Nanobody recognition of a Thermofilum DUF424 protein

The target is a DUF424 family protein from Thermofilum: MPASNFLVTEGEVSLILRVHREQGYTIVAICDKELLGRTIVQGDLQLHISEEFFAGDEVDAHDVREIAERISTADSVVAFGEKACKALQRIYPSVSEAVVTVGGVPHVQVFRTLIE

The starting nanobody, numbered sequentially along its chain, is: QVQLVESGGGLVQAGDSLRLSCAASGRAFALYGMAWFRQAPGKEREFVAAIWLGGVGIYYADSVRGRFTISKDNAKNTVNLRMNSLKSEDTAIYYCAAGLARNILRYRDESDYAYWGQGTQVTVSS

Co-folded model of the target and the binder:
Amino acid sequence: MPASNFLVTEGEVSLILRVHREQGYTIVAICDKELLGRTIVQGDLQLHISEEFFAGDEVDAHDVREIAERISTADSVVAFGEKACKALQRIYPSVSEAVVTVGGVPHVQVFRTLIE
Amino acid sequence: QVQLVESGGGLVQAGDSLRLSCAASGRAFALYGMAWFRQAPGKEREFVAAIWLGGVGIYYADSVRGRFTISKDNAKNTVNLRMNSLKSEDTAIYYCAAGLARNILRYRDESDYAYWGQGTQVTVSS
């Protein structure tokens, strides 16, 4: 019997987290694992959740401490997906006001000057 | 503070290709969404193309889709606009613009771009 004590959390629990260091700045890219490689379309807007930008470490969406540590020095955080956006909201509750939906996918970008 | 300098404009014939470059200086360039706008004589400035989030979001005006390609060159810290199959109606001053792209749905809105270059003239003769 699959034990209910091993409940699948709110869907797939895995995020993909990538750290970019560009020109002395740190950008952290996070997406729900299942979104990696997809193209999202809404009107004229076309978003490619590319491996070039997002491929990185698999992390547990509920590991708040790990995610908070990984983004602690980020100048910007880019998130795609319900799990990724929720993970950021647990760390920075004000993020909830910045989330937009693109092609049915939640998205947020946070800049250090706006992190509370 | 971001400083933007466009280059690569010139006089070409219809059907020709041209590459515009926008050299960016100052800190935080990697955080900015980048766009090209253009203004023909006697007309309002209009959106041409944008590249946000290192290429995750790429956008084109309908009038240039399929003919123009926006890209970035990380080695040169530039954003480029390759313009193929040029038409006389592409004649304009082309401006490079940069802004913090907090709302990815507003990529066409001039007010979201805080920094602007001086522009480079593109003239397409028939």
């Amino acid at each position: 019997m699959p034990a209910s004590n091993f409940l699948v959390t709110e869907g797939e629990v895995s995020l993909i987290l990538r750290v970019h260091r560009e020109q002395g700045y740190t950008i952290v890219a996070i997406c729900d694992k299942e979104l990696l490689g997809r193209t999202i379309v809404q009107g004229d807007l076309q978003l490619h959740i590319s491996e070039e930008f997002f491929a990185g470490d698999e992390v547990d969406a509920h590991d708040v401490r790990e995610i908070a540590e990984r983004i602690s020095t980020a100048d910007s955080v880019v998130a795609f997906g319900e799990k990724a956006c929720k993970a950021l909201q647990r760390i920075y509750p004000s993020v909830s006001e910045a989330v937009v939906t693109v092609g049915g996918v939640p998205h947020v970008q946070v800049f250090r000057t706006l992190i509370e | 503070q971001v400083q933007l300098v466009e280059s690569g404009g010139g006089l070409v014939q219809a059907g020709d290709s041209l590459r515009l470059s926008c050299a960016a200086s100052g800190r935080a360039f990697a955080l900015y969404g980048m766009a090209w706008f253009r203004q023909a004589p006697g007309k309002e400035r209009e959106f041409v193309a944008a590249i946000w989030l290192g290429g995750v979001g790429i956008y084109y005006a309908d009038s240039v889709r399929g003919r123009f390609t926006i890209s970035k060159d990380n080695a040169k810290n530039t954003v480029n606009l390759r313009m193929n199959s040029l038409k006389s109606e592409d004649t304009a001053i082309y401006y490079c613009a940069a802004g913090l792209a907090r709302n990815i749905l507003r990529y066409r809105d001039e007010s979201d771009y805080a920094y602007w270059g001086q522009g480079t003239q593109v003239t397409v003769s028939s």

All structures and effects on binding described here are predictions from scoring modelled interfaces, not measurements.

The first variant, Phe29Thr + Arg102Trp, scores below the starting nanobody, which remains the template. In CDR3, Arg102 lies against target Phe111, whereas tryptophan only grazes target Gln109. In CDR1, threonine gives up a faint contact with target Gln23. The nanobody also shifts, and its Arg27 and Ala28 lose interactions with target Tyr25.

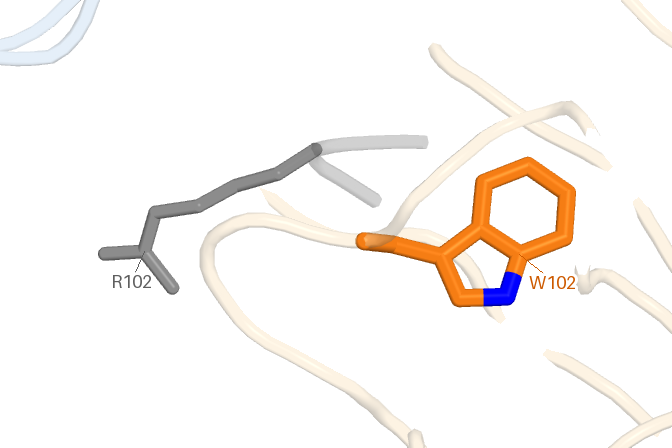
Arg102Trp with the old binder laid onto the new pose, old side chain gray and new orange; target residues, blue in other close-ups, are too distant to be drawn. In every panel, a dashed line is a polar contact in that particular model; the text counts only contacts that most of the models share.

Arg27Phe + Tyr59Trp + Arg102Lys + Arg108Glu scores far below the template. The variant cannot be placed reliably, so only the old contacts offer clues. Arg27 donates a hydrogen bond to target Tyr25, which a phenyl ring cannot do. Arg108 forms a salt bridge with target Asp44, which would probably repel glutamate.

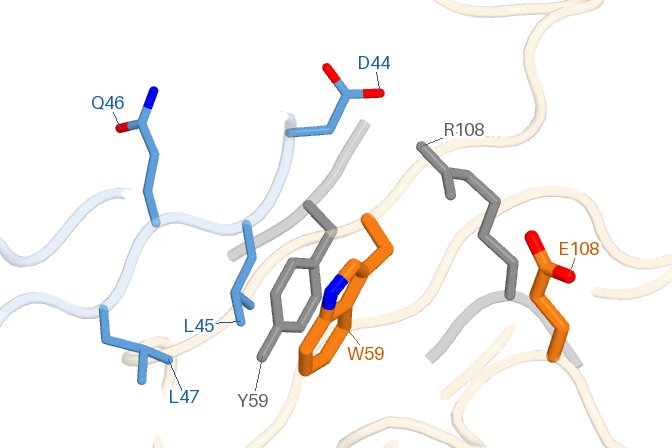
Tyr59Trp + Arg108Glu beside target Asp44, Leu45, Gln46 and Leu47.

Val56Ile + Leu100Tyr + Arg102Leu + Arg108Ala is expected to hurt binding greatly. Tyr100 still meets target Phe111, and Leu102 adds target Ala98 and Leu114. However, CDR2 position 56 loses its main-chain hydrogen bond with target His48, and Ala108 cannot pair with target Asp44. The extra nonpolar contact apparently fails to repay these polar losses.

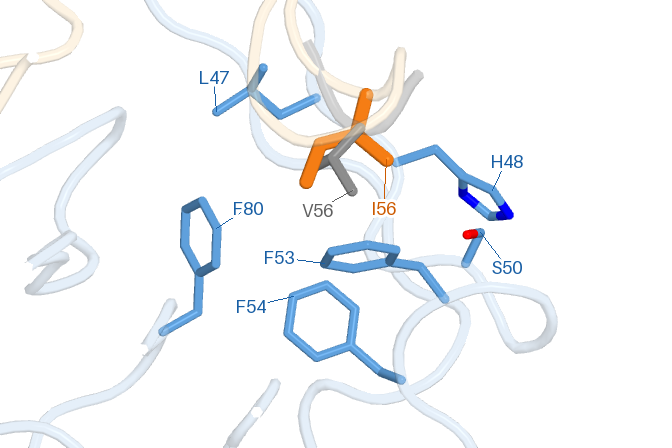
Val56Ile among target His48, Phe53, Phe54 and Phe80.

Gly33Lys + Arg102Thr scores above the template and replaces it. The compact threonine keeps the contact with target Phe111, while Lys33 in CDR1 finds no lasting partner. Binder Trp52 now settles against target Leu47, Val78 and Phe80, as binder Leu53 and Val56 leave that phenylalanine. This repacking may explain the gain, though neither substitution can be credited alone.

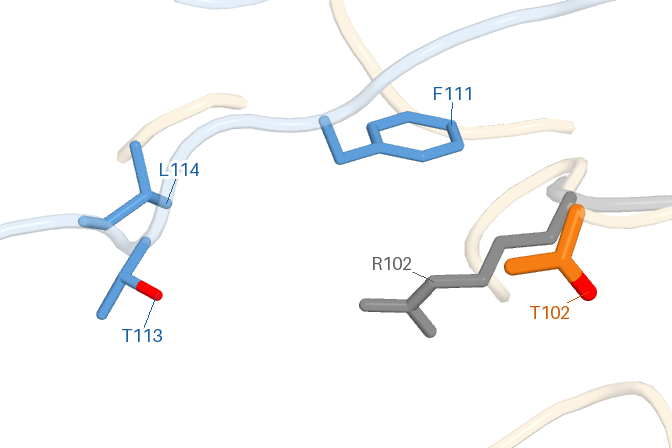
Arg102Thr near target Phe111, Thr113 and Leu114.

Ala30Gly + Gly54Asn + Gly57Ala is expected to help and is carried forward. The Gly30 backbone forms a hydrogen bond to target Tyr25, perhaps because glycine lets CDR1 bend more freely. Asn54 and Ala57 in CDR2 merely brush the surface. Binder Ile104 gains target Phe80, while binder Trp52 loses its packing on target Leu47 and Phe80 and a hydrogen bond to target Gln109.

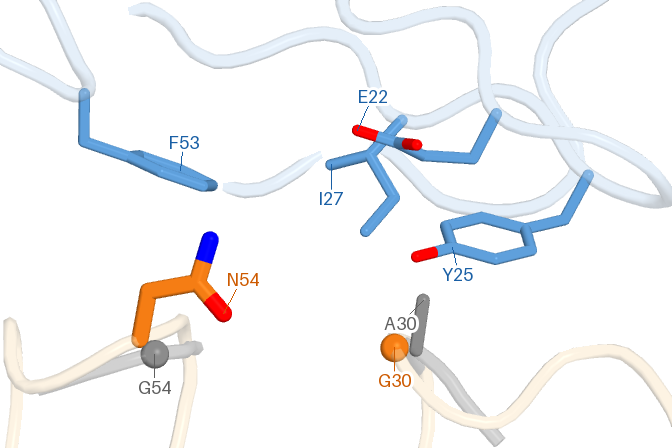
Ala30Gly + Gly54Asn with target Glu22, Tyr25, Ile27 and Phe53.

With Gly30Ser + Tyr59Met + Ala101Val, the design scores below the template. Ser30 lacks glycine's backbone bond to target Tyr25, and Val101 makes no steady contact. In CDR2, Tyr59 covers target Asp44 and Leu45, but methionine keeps only the leucine. Binder Tyr60 and Tyr107 also lose their hydrogen bonds to that aspartate, suggesting that the ring helps position the target loop.

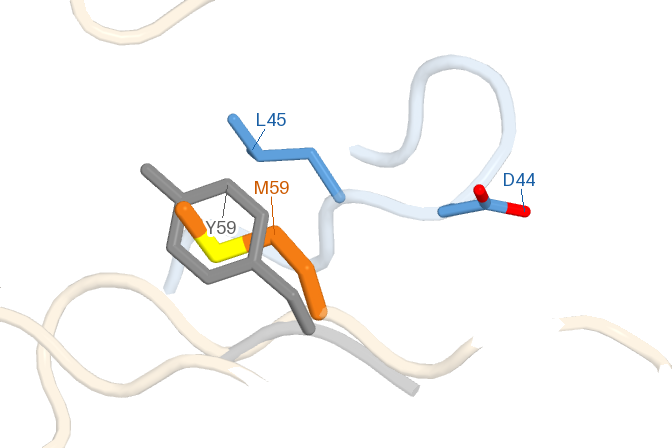
Tyr59Met beside target Asp44 and Leu45.

Ala28Thr + Leu31Glu + Ile58Val + Arg106Lys scores above the template and takes its place. Position 28 trades packing on target Tyr25 for a backbone hydrogen bond to target Gln23. Glu31 keeps target Tyr25 but releases target Ile27. Although Gly30 loses its bond, binder Arg27 and Phe29 gain target Tyr25 and Glu22, respectively.

In CDR2, Val58 retains the main-chain bond with target Gln46 and adds packing there, while binder Val56 regains target Phe80. Position 106 stays out of steady contact. Better seating of both loops is a plausible explanation.

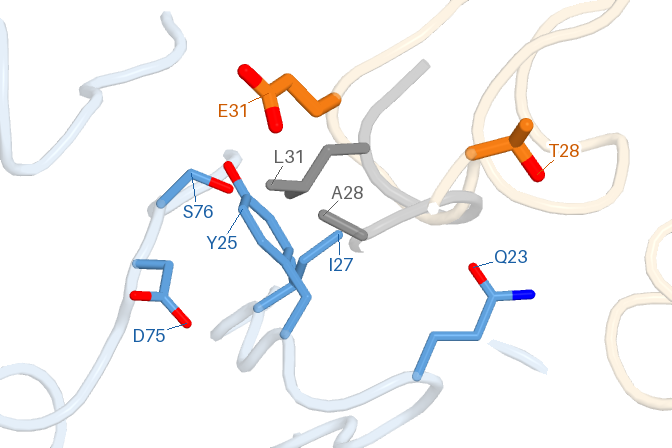
Leu31Glu + Ala28Thr near target Gln23, Tyr25, Ile27 and Asp75.

Tyr59Asp + Tyr107Phe is expected to hurt severely. Asp59 replaces a ring lying across target Asp44 and Leu45 with a like charge that scarcely reaches the aspartate. In CDR3, Phe107 lacks the hydroxyl, loses the hydrogen bond to target Asp44 and rests on target Leu45 instead. Binder Tyr60 loses its main-chain bond as well, so the damage seems to center on this acidic loop.

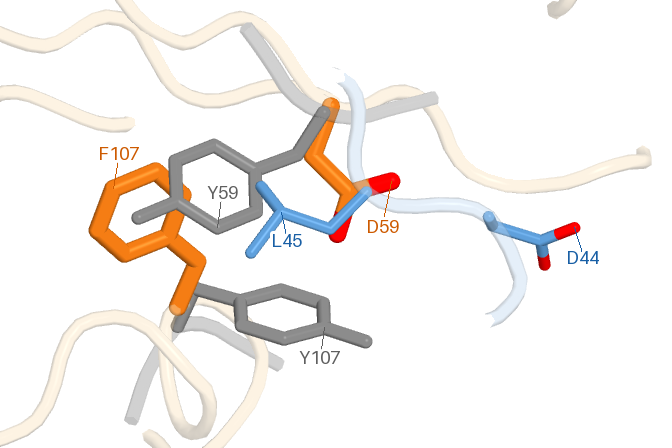
Tyr59Asp + Tyr107Phe with target Asp44 and Leu45.

Asn54Leu + Tyr59His scores far below the template. Leu54 loses asparagine's light contacts, and His59 holds target Leu45 without Asp44. Backbone bonds from binder Tyr60 to target Asp44 and from binder Ala101 to target Gln109 disappear. A smaller aromatic ring appears to be a poor stand-in for tyrosine.

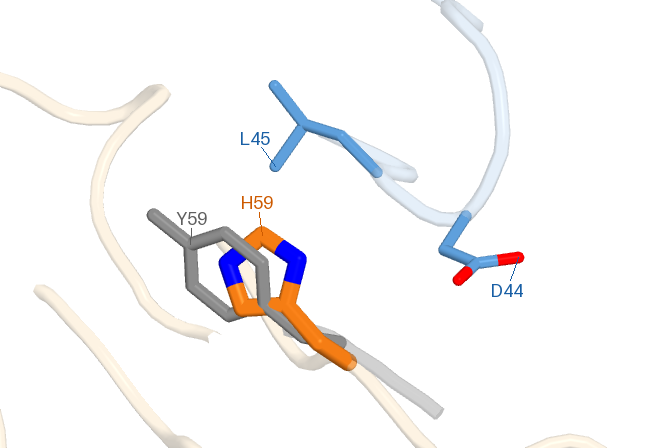
Tyr59His next to target Asp44 and Leu45.

Arg27Val + Gly30Tyr + Val58Tyr + Thr102Tyr is expected to hurt. Every new ring finds a partner: Tyr30 meets target Ile27 and Phe53, Tyr58 target His48, and Tyr102 target Phe111. Yet Val27 loses arginine's contacts with target Gln23 and Tyr25, and binder Thr28 and Phe29 lose interactions with target Gln23 and Glu22. The added bulk may come at the expense of the CDR1 fit.

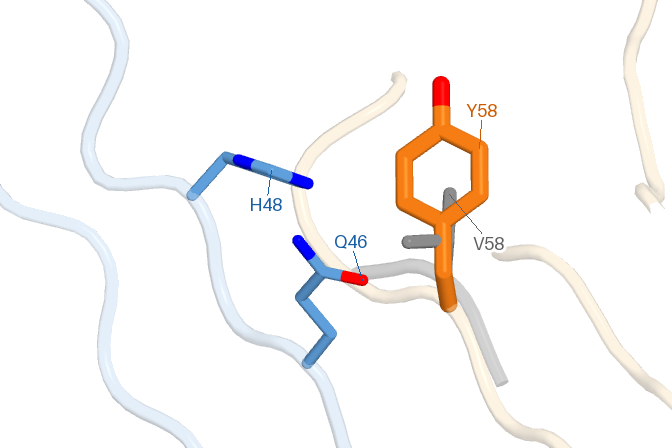
Val58Tyr alongside target Gln46 and His48.

The variant Gly30Ala + Glu31Thr + Val56Ile + Val58Ile scores below the template. Thr31 adds target Ile27, and both isoleucines keep their main-chain bonds, though Ile58 no longer packs against target Gln46. The cost may lie in three lost CDR1 contacts: Arg27 with target Tyr25, Thr28 with target Gln23, and Phe29 with target Glu22.

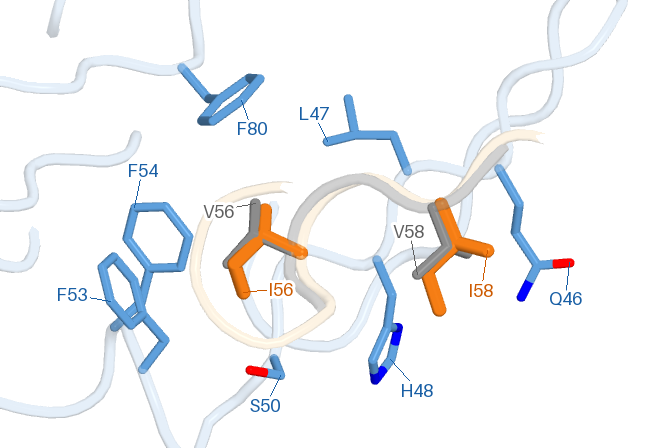
Val56Ile + Val58Ile near target Gln46, His48, Phe53, Phe54 and Phe80.

Thr28Tyr + Glu31Gln + Trp52Gly + Gly55Leu scores far below the template. Tyr28 swaps the backbone bond to target Gln23 for contact with target Tyr25, Gln31 adds target Phe111, and Leu55 has no stable partner. Glycine at CDR2 position 52 removes an indole spanning target Val78, His107 and Gln109, which probably leaves a costly gap.

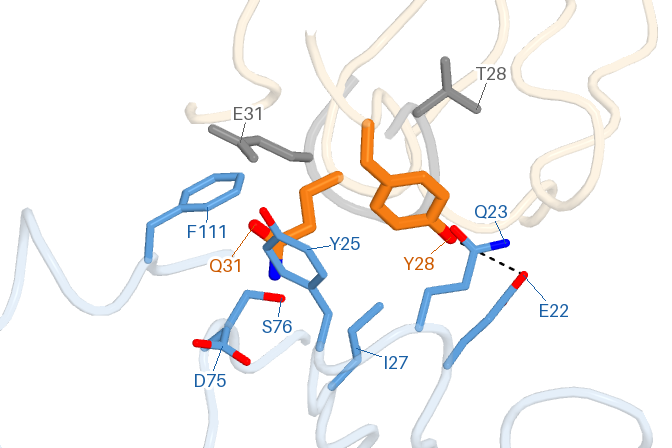
Glu31Gln + Thr28Tyr with target Gln23, Tyr25, Ile27 and Phe111.

Glu31Leu + Val56Ile is expected to hurt. Leucine recovers target Ile27, but binder Arg27, Thr28 and Phe29 again lose their respective interactions with target Tyr25, Gln23 and Glu22. Ile56 keeps its bond to target His48 yet loses target Phe80. Greater hydrophobicity does not seem to bring a better fit here.

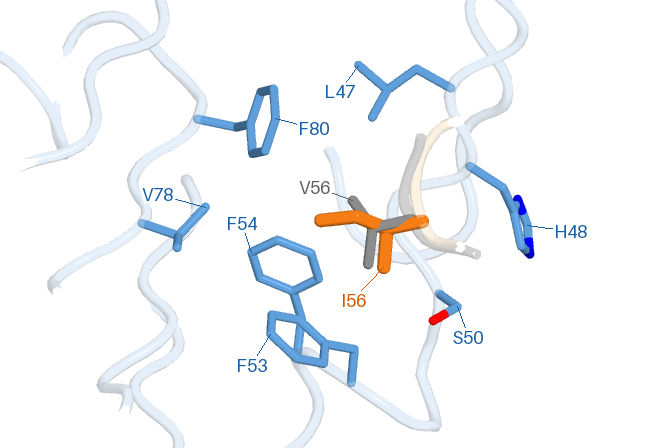
Val56Ile beside target His48, Phe53, Phe54 and Phe80.

With Phe29Ile + Val56His + Leu105Gln + Tyr107Asn, the design scores far below the template. No dependable binding geometry emerges, so the new contacts are unknown. In the template, Phe29 lies across target His20, Glu22, Gln23 and Ile27, Val56 sits among target phenylalanines, and Tyr107 bonds to target Asp44, while Leu105 is peripheral. Several anchors are probably disturbed together.

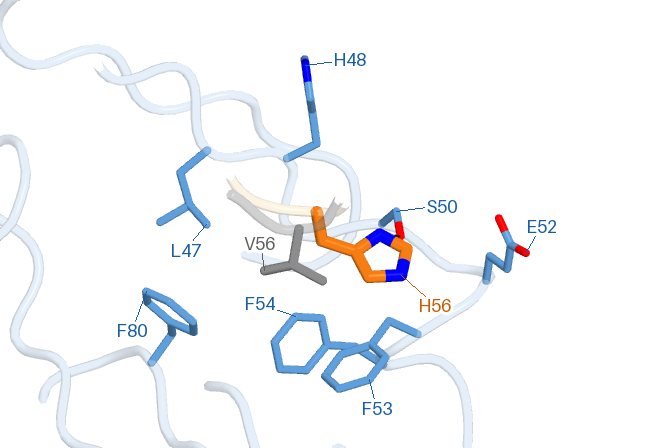
Val56His near target His48, Phe53, Phe54 and Phe80.

Leu53Ile + Val56Pro + Val58Ile + Leu105Phe is expected to hurt greatly. Proline still touches the target's phenylalanine cluster, but it has no amide hydrogen, and the main-chain bond with target His48 is gone. Binder Ile53 loses leucine's contacts with target Phe53 and Val78, and CDR1 loosens. New packing by Phe105 on target Gln42, Val100, Thr101 and Val102 evidently cannot compensate.

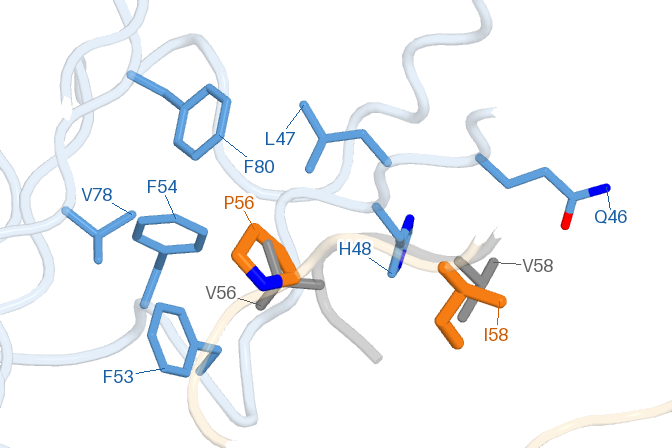
Val56Pro + Val58Ile with target Gln46, His48, Phe53, Phe54 and Phe80.

Thr28Ala + Gly30Lys + Glu31Met + Val56Arg scores far below the template. Its placement is too uncertain for contacts to explain the result. One likely difficulty is the long, charged arginine where valine nestles against target Phe53, Phe54 and Phe80.

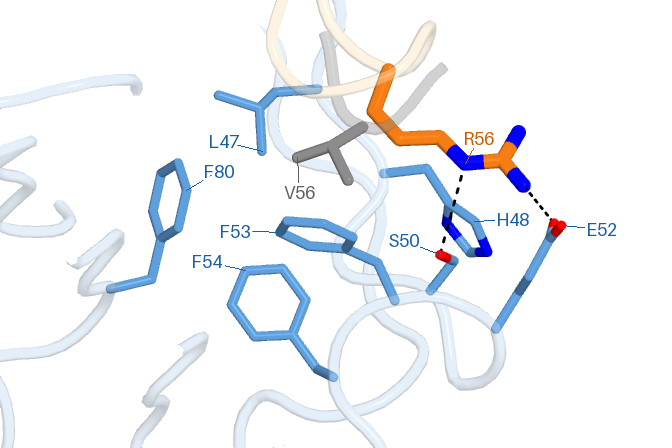
Val56Arg near target His48, Glu52, Phe53, Phe54 and Phe80.

Glu31Leu + Val56Ile + Val58Ile scores below the template. Leu31 gains target Ile27 and both isoleucines preserve their main-chain bonds, but packing on target Phe80 and Gln46 is lost. The same three CDR1 contacts vanish as with Glu31Leu + Val56Ile, so adding Val58Ile does not rescue that pair.

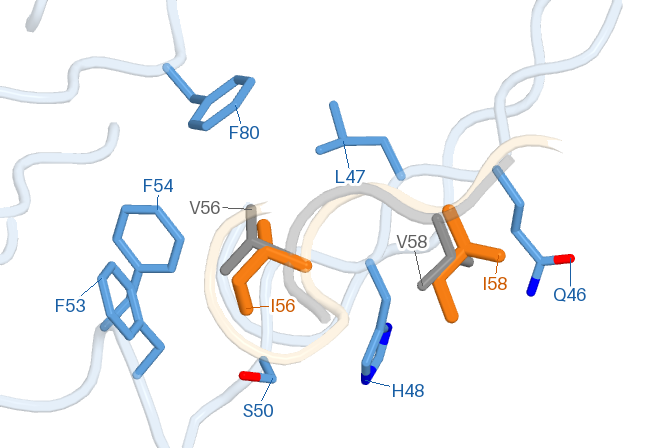
Val56Ile + Val58Ile beside target Gln46, His48, Phe53, Phe54 and Phe80.

The best design carries Ala28Thr + Ala30Gly + Leu31Glu + Gly33Lys + Gly54Asn + Gly57Ala + Ile58Val + Arg102Thr + Arg106Lys. It scores far above the start, and its interface is predicted with confidence.

Its sequence is: QVQLVESGGGLVQAGDSLRLSCAASGRTFGEYKMAWFRQAPGKEREFVAAIWLNGVAVYYADSVRGRFTISKDNAKNTVNLRMNSLKSEDTAIYYCAAGLATNILKYRDESDYAYWGQGTQVTVSS

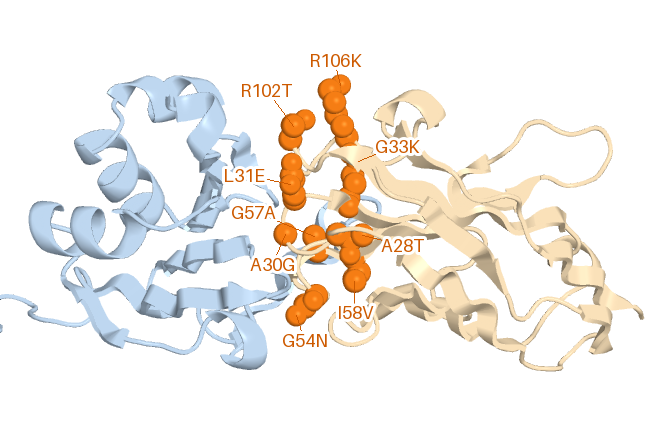
The final complex, target pale blue and binder pale orange, with side chains that differ from the start as orange spheres.

The predictions favor a binder that pairs its backbone at positions 56, 58 and 60 with target His48, Gln46 and Asp44. Compact valines suit 56 and 58, while larger nonpolar side chains at Trp52, Leu53 and Ile104 cover the surface around target Val78 and Phe80. Target Asp44 is best served by the ring of binder Tyr59, a hydrogen bond from Tyr107 and positive charges at Arg65 and Arg108. In CDR1, the favored arrangement sets Arg27, Thr28, Phe29 and Glu31 against the target segment from His20 to Ile27, with glycine at binder position 30.

Because the substitutions come in groups, these individual preferences remain inferences. The predictions argue against proline, histidine, arginine or even isoleucine at 56, acidic residues facing target Asp44, removal of binder Trp52 or Tyr59, and extra hydrophobic bulk that costs existing hydrogen bonds.